# Fitting a helical minibinder to GAH_00148

The site on the DNA-binding protein GAH_00148 posed a problem of mixed chemistry. Its helices offered leucine, isoleucine, valine and methionine to bury, but among them lay glutamine, glutamate and arginine, whose polar ends need water or a partner.

Target sequence: MDDLEEIRRRKLMELQAQRQKELEELARQEEMARKIQEQKKAILRVILEPEARERLTRIRLAHPEVAEAVENQLIALAQSGRLRSKISDEMLKEILRRAMPQKRETKIIRK

Starting 82-residue minibinder: SLAEEARELLRRLGKVGGDIRIYKKIFNRFVRVFRPKYPGNPALAERKIRLGLRVAAILLEVIARDDRRRRRRRRRRRRRRQ

Folding the sequences together gives this model.
């Protein structure tokens, strides 16, 4: 009556192999995501003046959705070849002022 | 609708001398890339698309205004030297 023990052992080994395969795929996906993020970071470093880059980092902490939108569009504009010069802090402040909702009852943007 | 909002943003951009061609290019690319990225959550995709397109219009308007300011400063300097 060792057949039940062998079936259980084989099932356990199959589940462990499935788990290992899943973990490897998640690690691969995570590595790809990190590479993409580093590429975006490198582009932003080239197209933003240092003060503008630091301001965007602060906005990312407080308003991550707005910062993501600004970053994505800056990268798209840079890749289109239409950026003539780096984005100054003055220009970024104006962009953020217009992209943020008007302060009324102090609530964060939830659209 | 998304198309109506984009048309309004495009009209406003044209009035301030912004680059309409680059905005249309960004619009088409952004919609094509972003919509399939969130297949299980189309409302989130729509929200991200709307925000992104609004920000793109703002970016192009700010760049156009800055370009005009720099051109005006150069013209004033040349006139003062006469």
């Amino acid at each position: 009556m060792d057949d039940l023990e062998e079936i259980r052992r084989r099932k356990l080994m199959e589940l462990q192999a499935q788990r290992q395969k899943e973990l490897e795929e998640l690690a691969r996906q995570e590595e790809m995501a990190r590479k993409i993020q580093e590429q975006k970071k490198a582009i932003l470093r080239v197209i933003l003046e240092p003060e503008a880059r630091e301001r965007l980092t602060r906005i990312r902490l407080a308003h991550p959705e707005v910062a993501e939108a600004v970053e994505n569009q800056l990268i798209a504009l840079a890749q289109s070849g239409r950026l003539r010069s780096k984005i100054s802090d003055e220009m970024l402040k104006e962009i953020l002022r217009r992209a943020m909702p008007q302060k009324r009852e102090t609530k964060i943007i939830r659209k | 609708s998304l198309a109506e909002e984009a048309r309004e943003l495009l009209r406003r951009l044209g009035k301030v001398g912004g680059d309409i061609r680059i905005y249309k290019k960004i619009f088409n690319r952004f919609v094509r890339v972003f919509r399939p990225k969130y297949p299980g959550n189309p409302a989130l995709a729509e929200r991200k698309i709307r925000l992104g397109l609004r920000v793109a219009a703002i970016l192009l308007e700010v760049i156009a205004r800055d370009d005009r300011r720099r051109r005006r400063r150069r013209r004033r300097r040349r006139r003062r030297r006469q």

All structures and binding outcomes here were computed, and none was measured. Substituted residues always belong to the binder, which met the target mainly through helix 3.

## The hydrophobic face of helix 3

The first mutant combined I58M and R70Q. I58 had packed against target I95, R98 and A99, while R70 only grazed target S85. Predicted binding worsened. M58 retained only R98, and Q70 made no lasting contact. Branched isoleucine may have filled this spot better than flexible methionine.

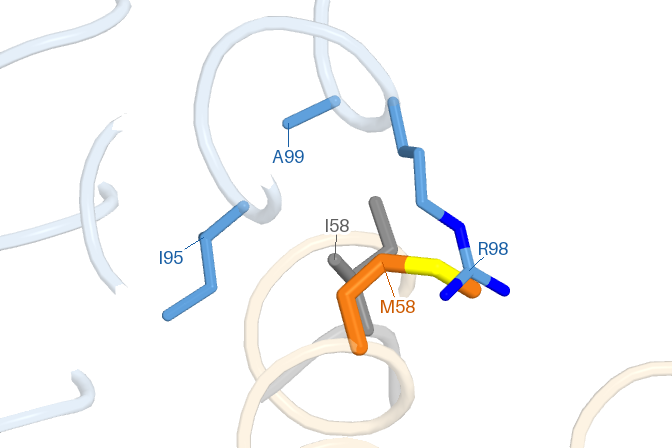
Binder I58M beside target I95, R98 and A99, with the old side chain gray, the new one orange and target residues blue. In every panel, a dashed line is a polar contact in that particular model; a bond that most other predictions lack is treated as absent in the text.

Next came L51A and L60K, replacing leucines that rested on target E65 and A69, and on L77, respectively. Relative to the starting design, modelled binding deteriorated sharply. The pose shifted, A51 hardly reached A69, and K60 had no steady partner. Giving up two nonpolar contacts together was the likely cost.

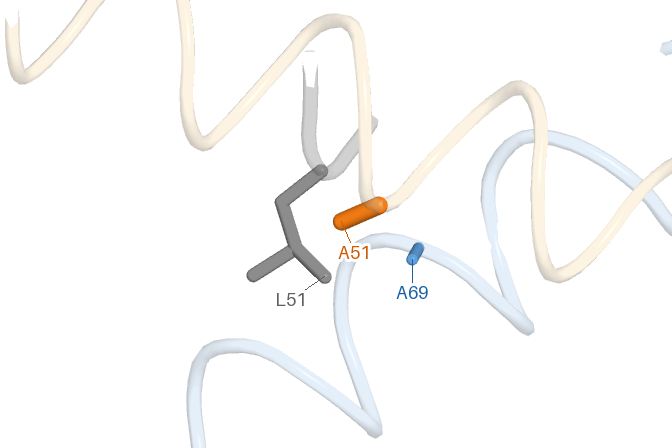
L51A near target A69, with the old binder laid onto the new pose.

R29Y changed a residue with no steady target contact, while L51Q changed the leucine on target E65 and A69. With both applied, binding was predicted to be reduced. Y29 stayed unengaged, Q51 kept only A69, and binder R47 lost its salt bridge to E65. A polar amide probably covered this patch less well.

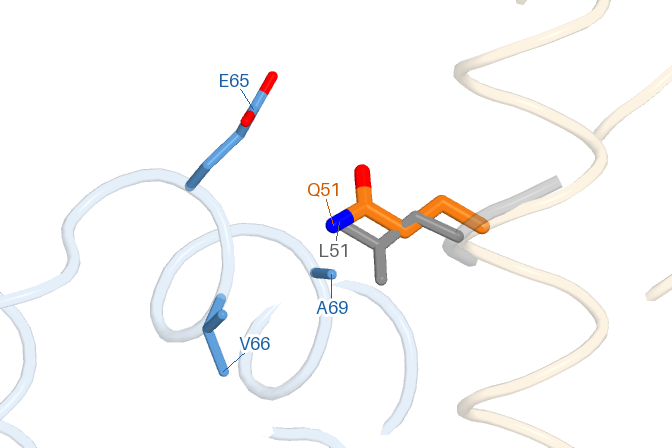
L51Q beside target E65, V66 and A69.

A56L enlarged an alanine touching target Q73, and R65H removed an arginine close to the like charge of target R98. The modelled complex seemed more tightly bound, making this the best design so far. L56 reached both Q73 and L77, while H65 made no steady contact. Added burial, relieved repulsion or both could explain the gain.

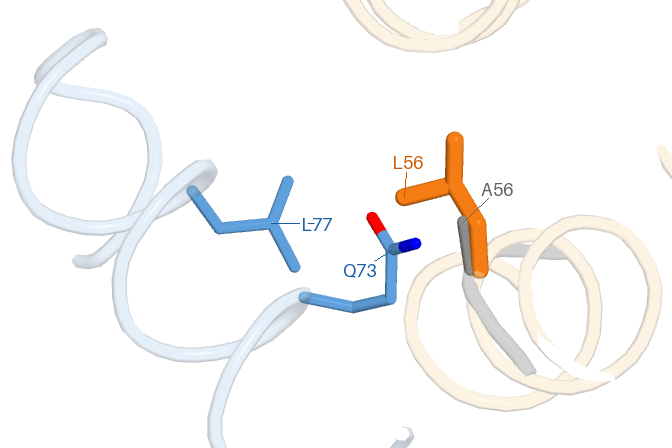
A56L beside target Q73 and L77.

## Around the central contacts

R50L and A64R altered two positions without steady target contacts. Predicted binding worsened greatly. Neither new residue engaged the target, although binder D19 lost a salt bridge to target R82 and binder G52 a backbone hydrogen bond to Q73. The effect was apparently indirect.

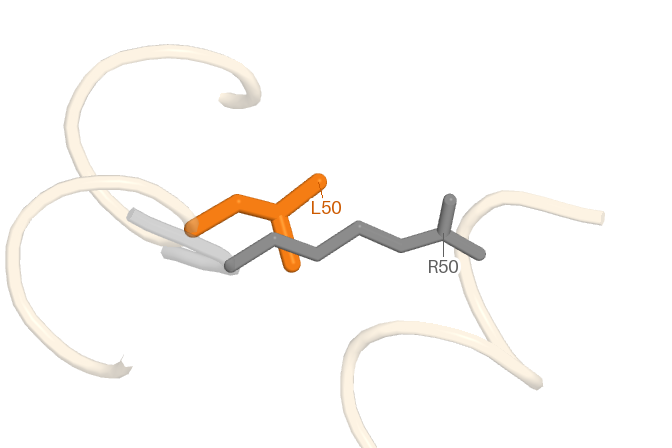
R50L, with no target residue close enough to draw.

E4Q changed a noncontacting residue in helix 1, and L59I reshaped a leucine lying against target Q73, L74, L77 and I95. Computed binding improved, and this became the best design so far. Q4 remained unengaged. I59 kept the three hydrophobic partners without Q73, while binder F30 settled on Q73 and binder R54 regained a hydrogen bond to the target R98 backbone. Isoleucine's earlier branching may have seated the helix better, though E4Q also altered the charge.

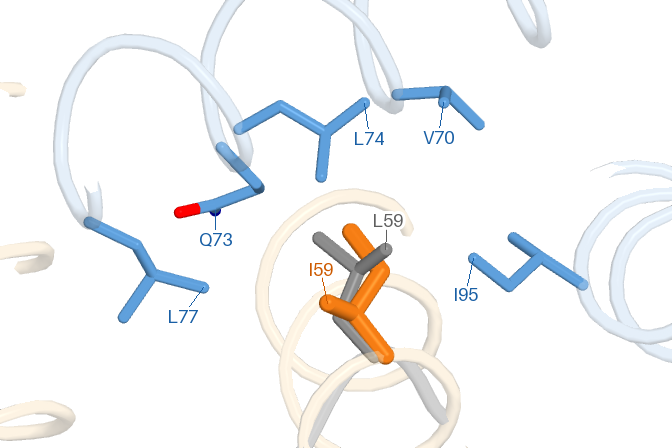
L59I among target V70, Q73, L74, L77 and I95.

G52N added a side chain where the backbone had hydrogen-bonded to target Q73, and it came with A64R at a noncontacting position. Binding was predicted to be maintained, so neither was kept. N52 packed on target A69 and Q73 and hydrogen-bonded to N72 and Q73, while R64 stayed unengaged. Losing contacts from binder I26 and F30 may have offset the new bonds.

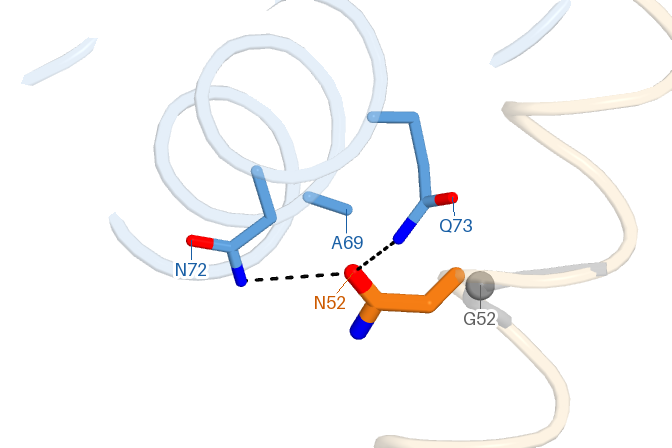
G52N beside target A69, N72 and Q73.

## The R98 and M91 side of the site

R54K and E61D both conserved charge. R54 had hydrogen-bonded to the backbone of target R98 and A99, and E61 had formed a salt bridge with R98. The modelled complex seemed far more loosely bound. D61 kept the bridge, but K54 only brushed R98, A99 and M100. Arginine's reach and multiple hydrogen-bond donors probably mattered more than charge alone.

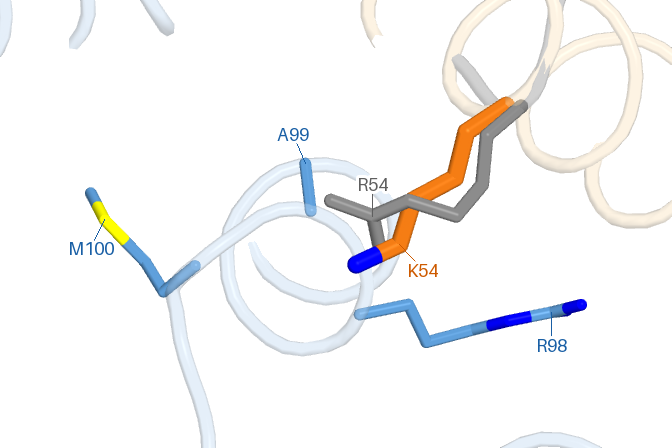
R54K near target R98, A99 and M100.

R35F replaced a noncontacting arginine, and D66V an aspartate packed against target M91. Predicted binding worsened greatly. F35 found no partner, and V66 scarcely met M91. Valine's poor helix propensity or an exposed phenylalanine might have contributed, but the contacts explained little.

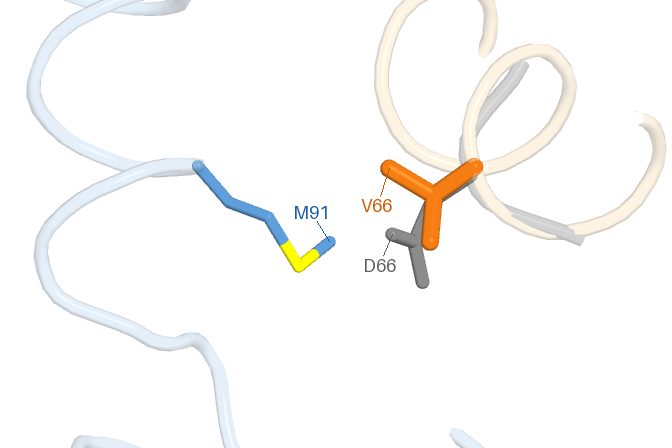
D66V near target M91.

## Helix 2 and the interface margins

R50L and A64R, both still at noncontacting positions, were then applied to the current best design. Computed binding deteriorated sharply, and no reliable pose emerged. Because A64R had been tolerated alongside G52N, R50L was the stronger suspect, perhaps through an effect on the binder's own fold.

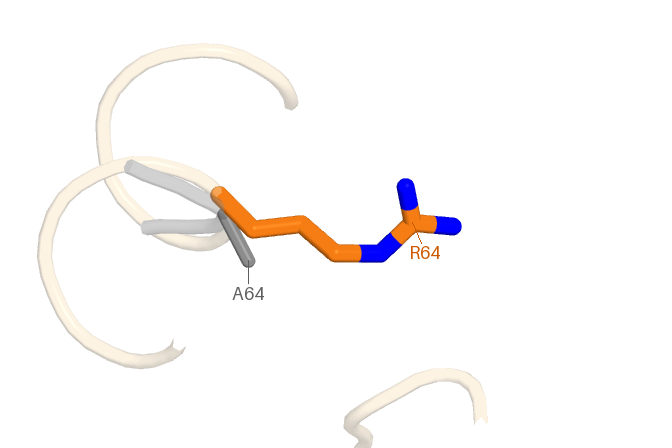
A64R with the mutant laid onto the earlier design's pose, and no target residue close enough to draw.

Y23F removed a hydroxyl from an unengaged residue, and F30I replaced the ring resting on target Q73. Binding was predicted to be maintained, and neither was adopted. F23 stayed unengaged and I30 only grazed Q73. New contacts from binder D19 and I22 to target R82 may have compensated.

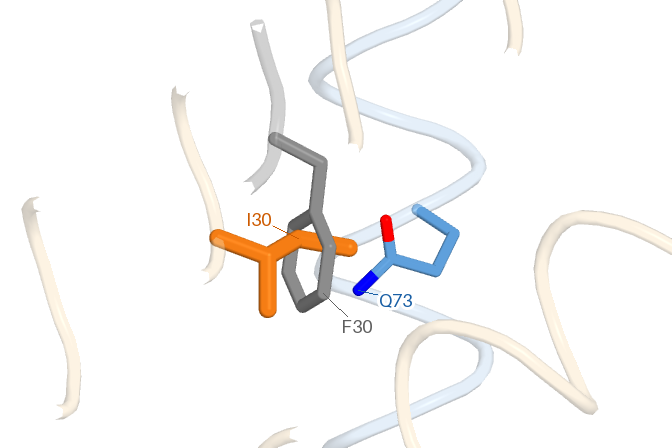
F30I near target Q73.

I22L changed a residue that just brushed target R82, while K48G removed a salt bridge to target E65. The modelled complex seemed more loosely bound. L22 packed on target S80, but G48 contacted nothing, and binder R47 also lost its bridge to E65. Lost charge pairing and a helix-loosening glycine were both plausible causes.

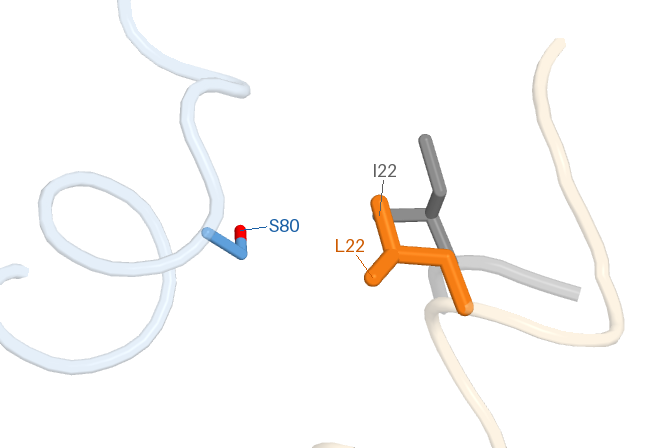
I22L beside target S80, with the old binder laid onto the new pose.

## The E65 edge and the groove beside it

R47Y replaced an arginine paired with target E65, and L56E a leucine lying on target Q73 and L77. Predicted binding worsened greatly. The pose moved, Y47 hardly met E65, and E56 kept only Q73. The mutant had surrendered a salt bridge and put a carboxylate near a hydrophobic surface, either of which could have been costly.

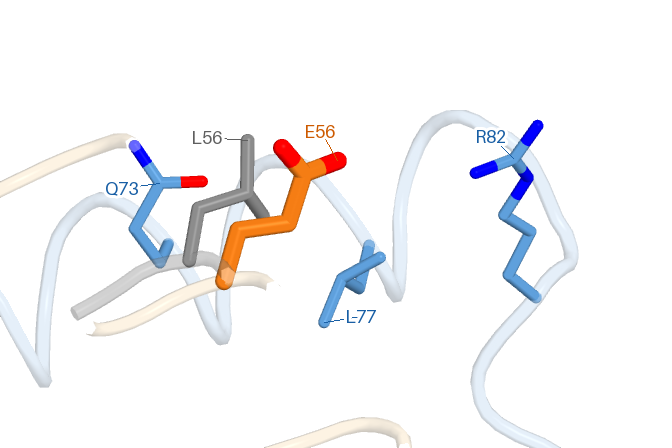
L56E near target Q73, L77 and R82.

R29I changed an arginine that grazed target S80, and R47F again replaced the partner of target E65. Relative to the best design so far, computed binding deteriorated sharply. I29 packed on target A76 and Q79, and F47 on E65. Neither aromatic tried at position 47 could pair with that charge, suggesting that packing was a poor substitute.

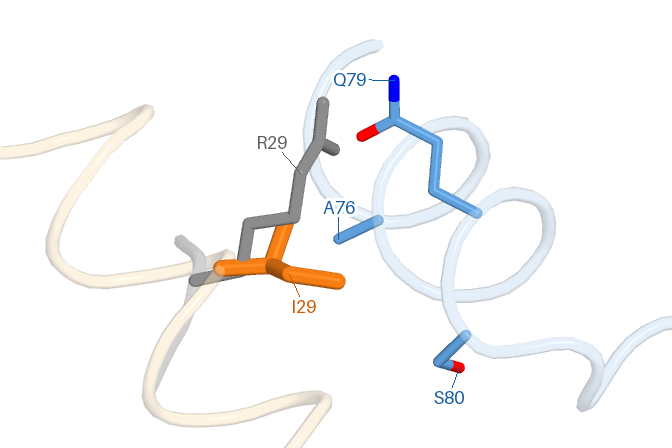
R29I beside target A76, Q79 and S80, with the old binder laid onto the new pose.

L51K replaced the leucine on target E65 and A69, and L53Y one that only brushed target Q73. Binding was predicted to be much reduced. K51 formed a salt bridge with E65, but binder R47 lost its own, and Y53 had no steady contact. Lysine seemingly just took over an existing bridge while giving up the packing on A69.

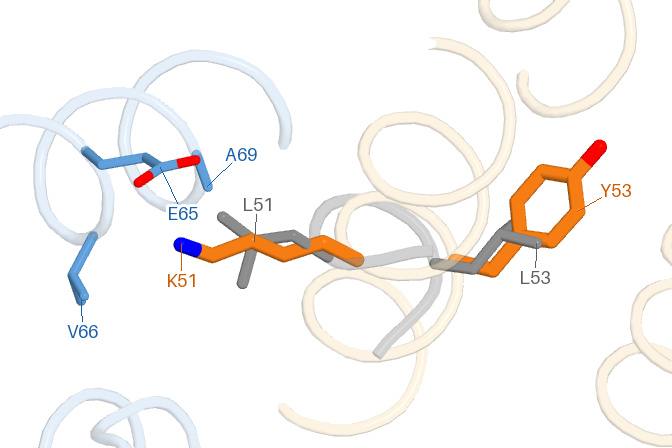
L51K and L53Y, shown with target E65, V66 and A69.

L51M changed that same leucine, while I59L restored the original residue where isoleucine had packed on target L74, L77 and I95. The modelled complex seemed more loosely bound. M51 touched target V66 and A69, L59 added Q73 again, and binder R47 lost its bridge. This fitted a preference for I59, although L51M could have shared the blame.

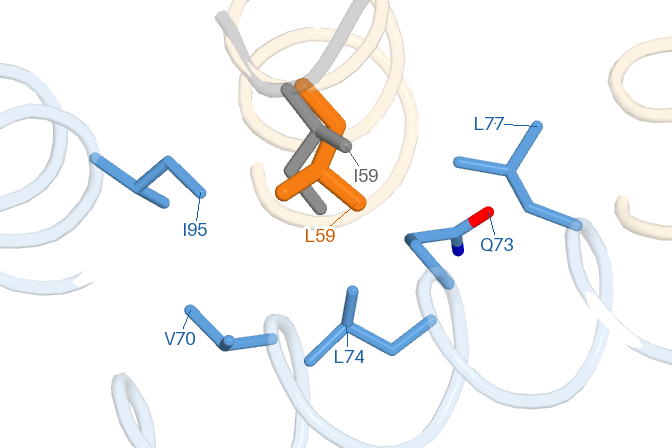
I59L among target V70, Q73, L74, L77 and I95.

G52S replaced the glycine whose backbone bonded to target Q73, and I63A shortened a residue lightly touching target L83, I87 and M91. Predicted binding worsened. S52 only grazed target A69 and Q73, and A63 only M91. The lost hydrogen bond, the lost hydrophobic cover or both may have been responsible.

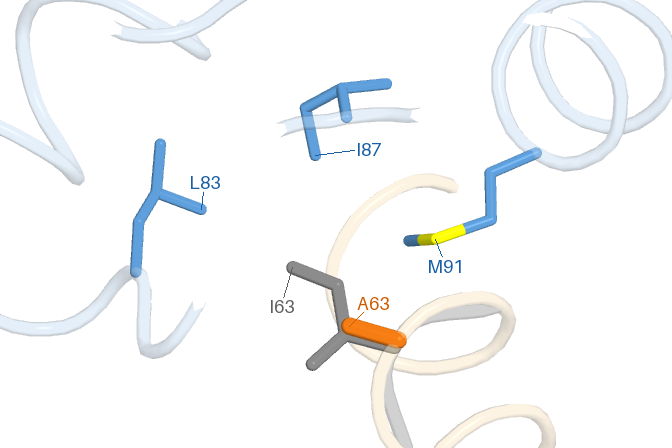
I63A near target L83, I87 and M91.

## What the target wanted

The best design overall carried E4Q, A56L, L59I and R65H. It had a confidently modelled interface and was predicted to bind far better than the start.

Final sequence: SLAQEARELLRRLGKVGGDIRIYKKIFNRFVRVFRPKYPGNPALAERKIRLGLRVLAIILEVIAHDDRRRRRRRRRRRRRRQ

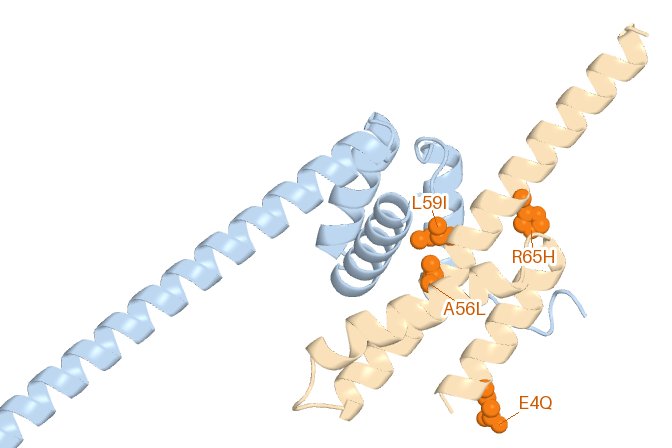
The final complex, with the target pale blue, the binder pale orange and side chains differing from the start as orange spheres.

The predictions favored an aliphatic face on binder helix 3. L51 and V55 covered the area around target A69, L56 and L60 met L77, I59 lay against L74, L77 and I95, and I58 and V62 flanked I95. Around that core they favored positive binder side chains at 47 and 48 for target E65, arginine at 54 for the R98 and A99 backbone, and an acid at 61 for R98. Binder D66 on target M91 and R69 paired with E90 completed that end, while the contacts from helix 2 appeared more interchangeable.

Since substitutions came in pairs, individual preferences remained inferences. Still, the predictions argued against shrinking or charging the core leucines, placing aromatics at 47, or swapping R54 for lysine. They also disfavored the mutants that traded noncontacting arginines at 35 or 50 for hydrophobic residues.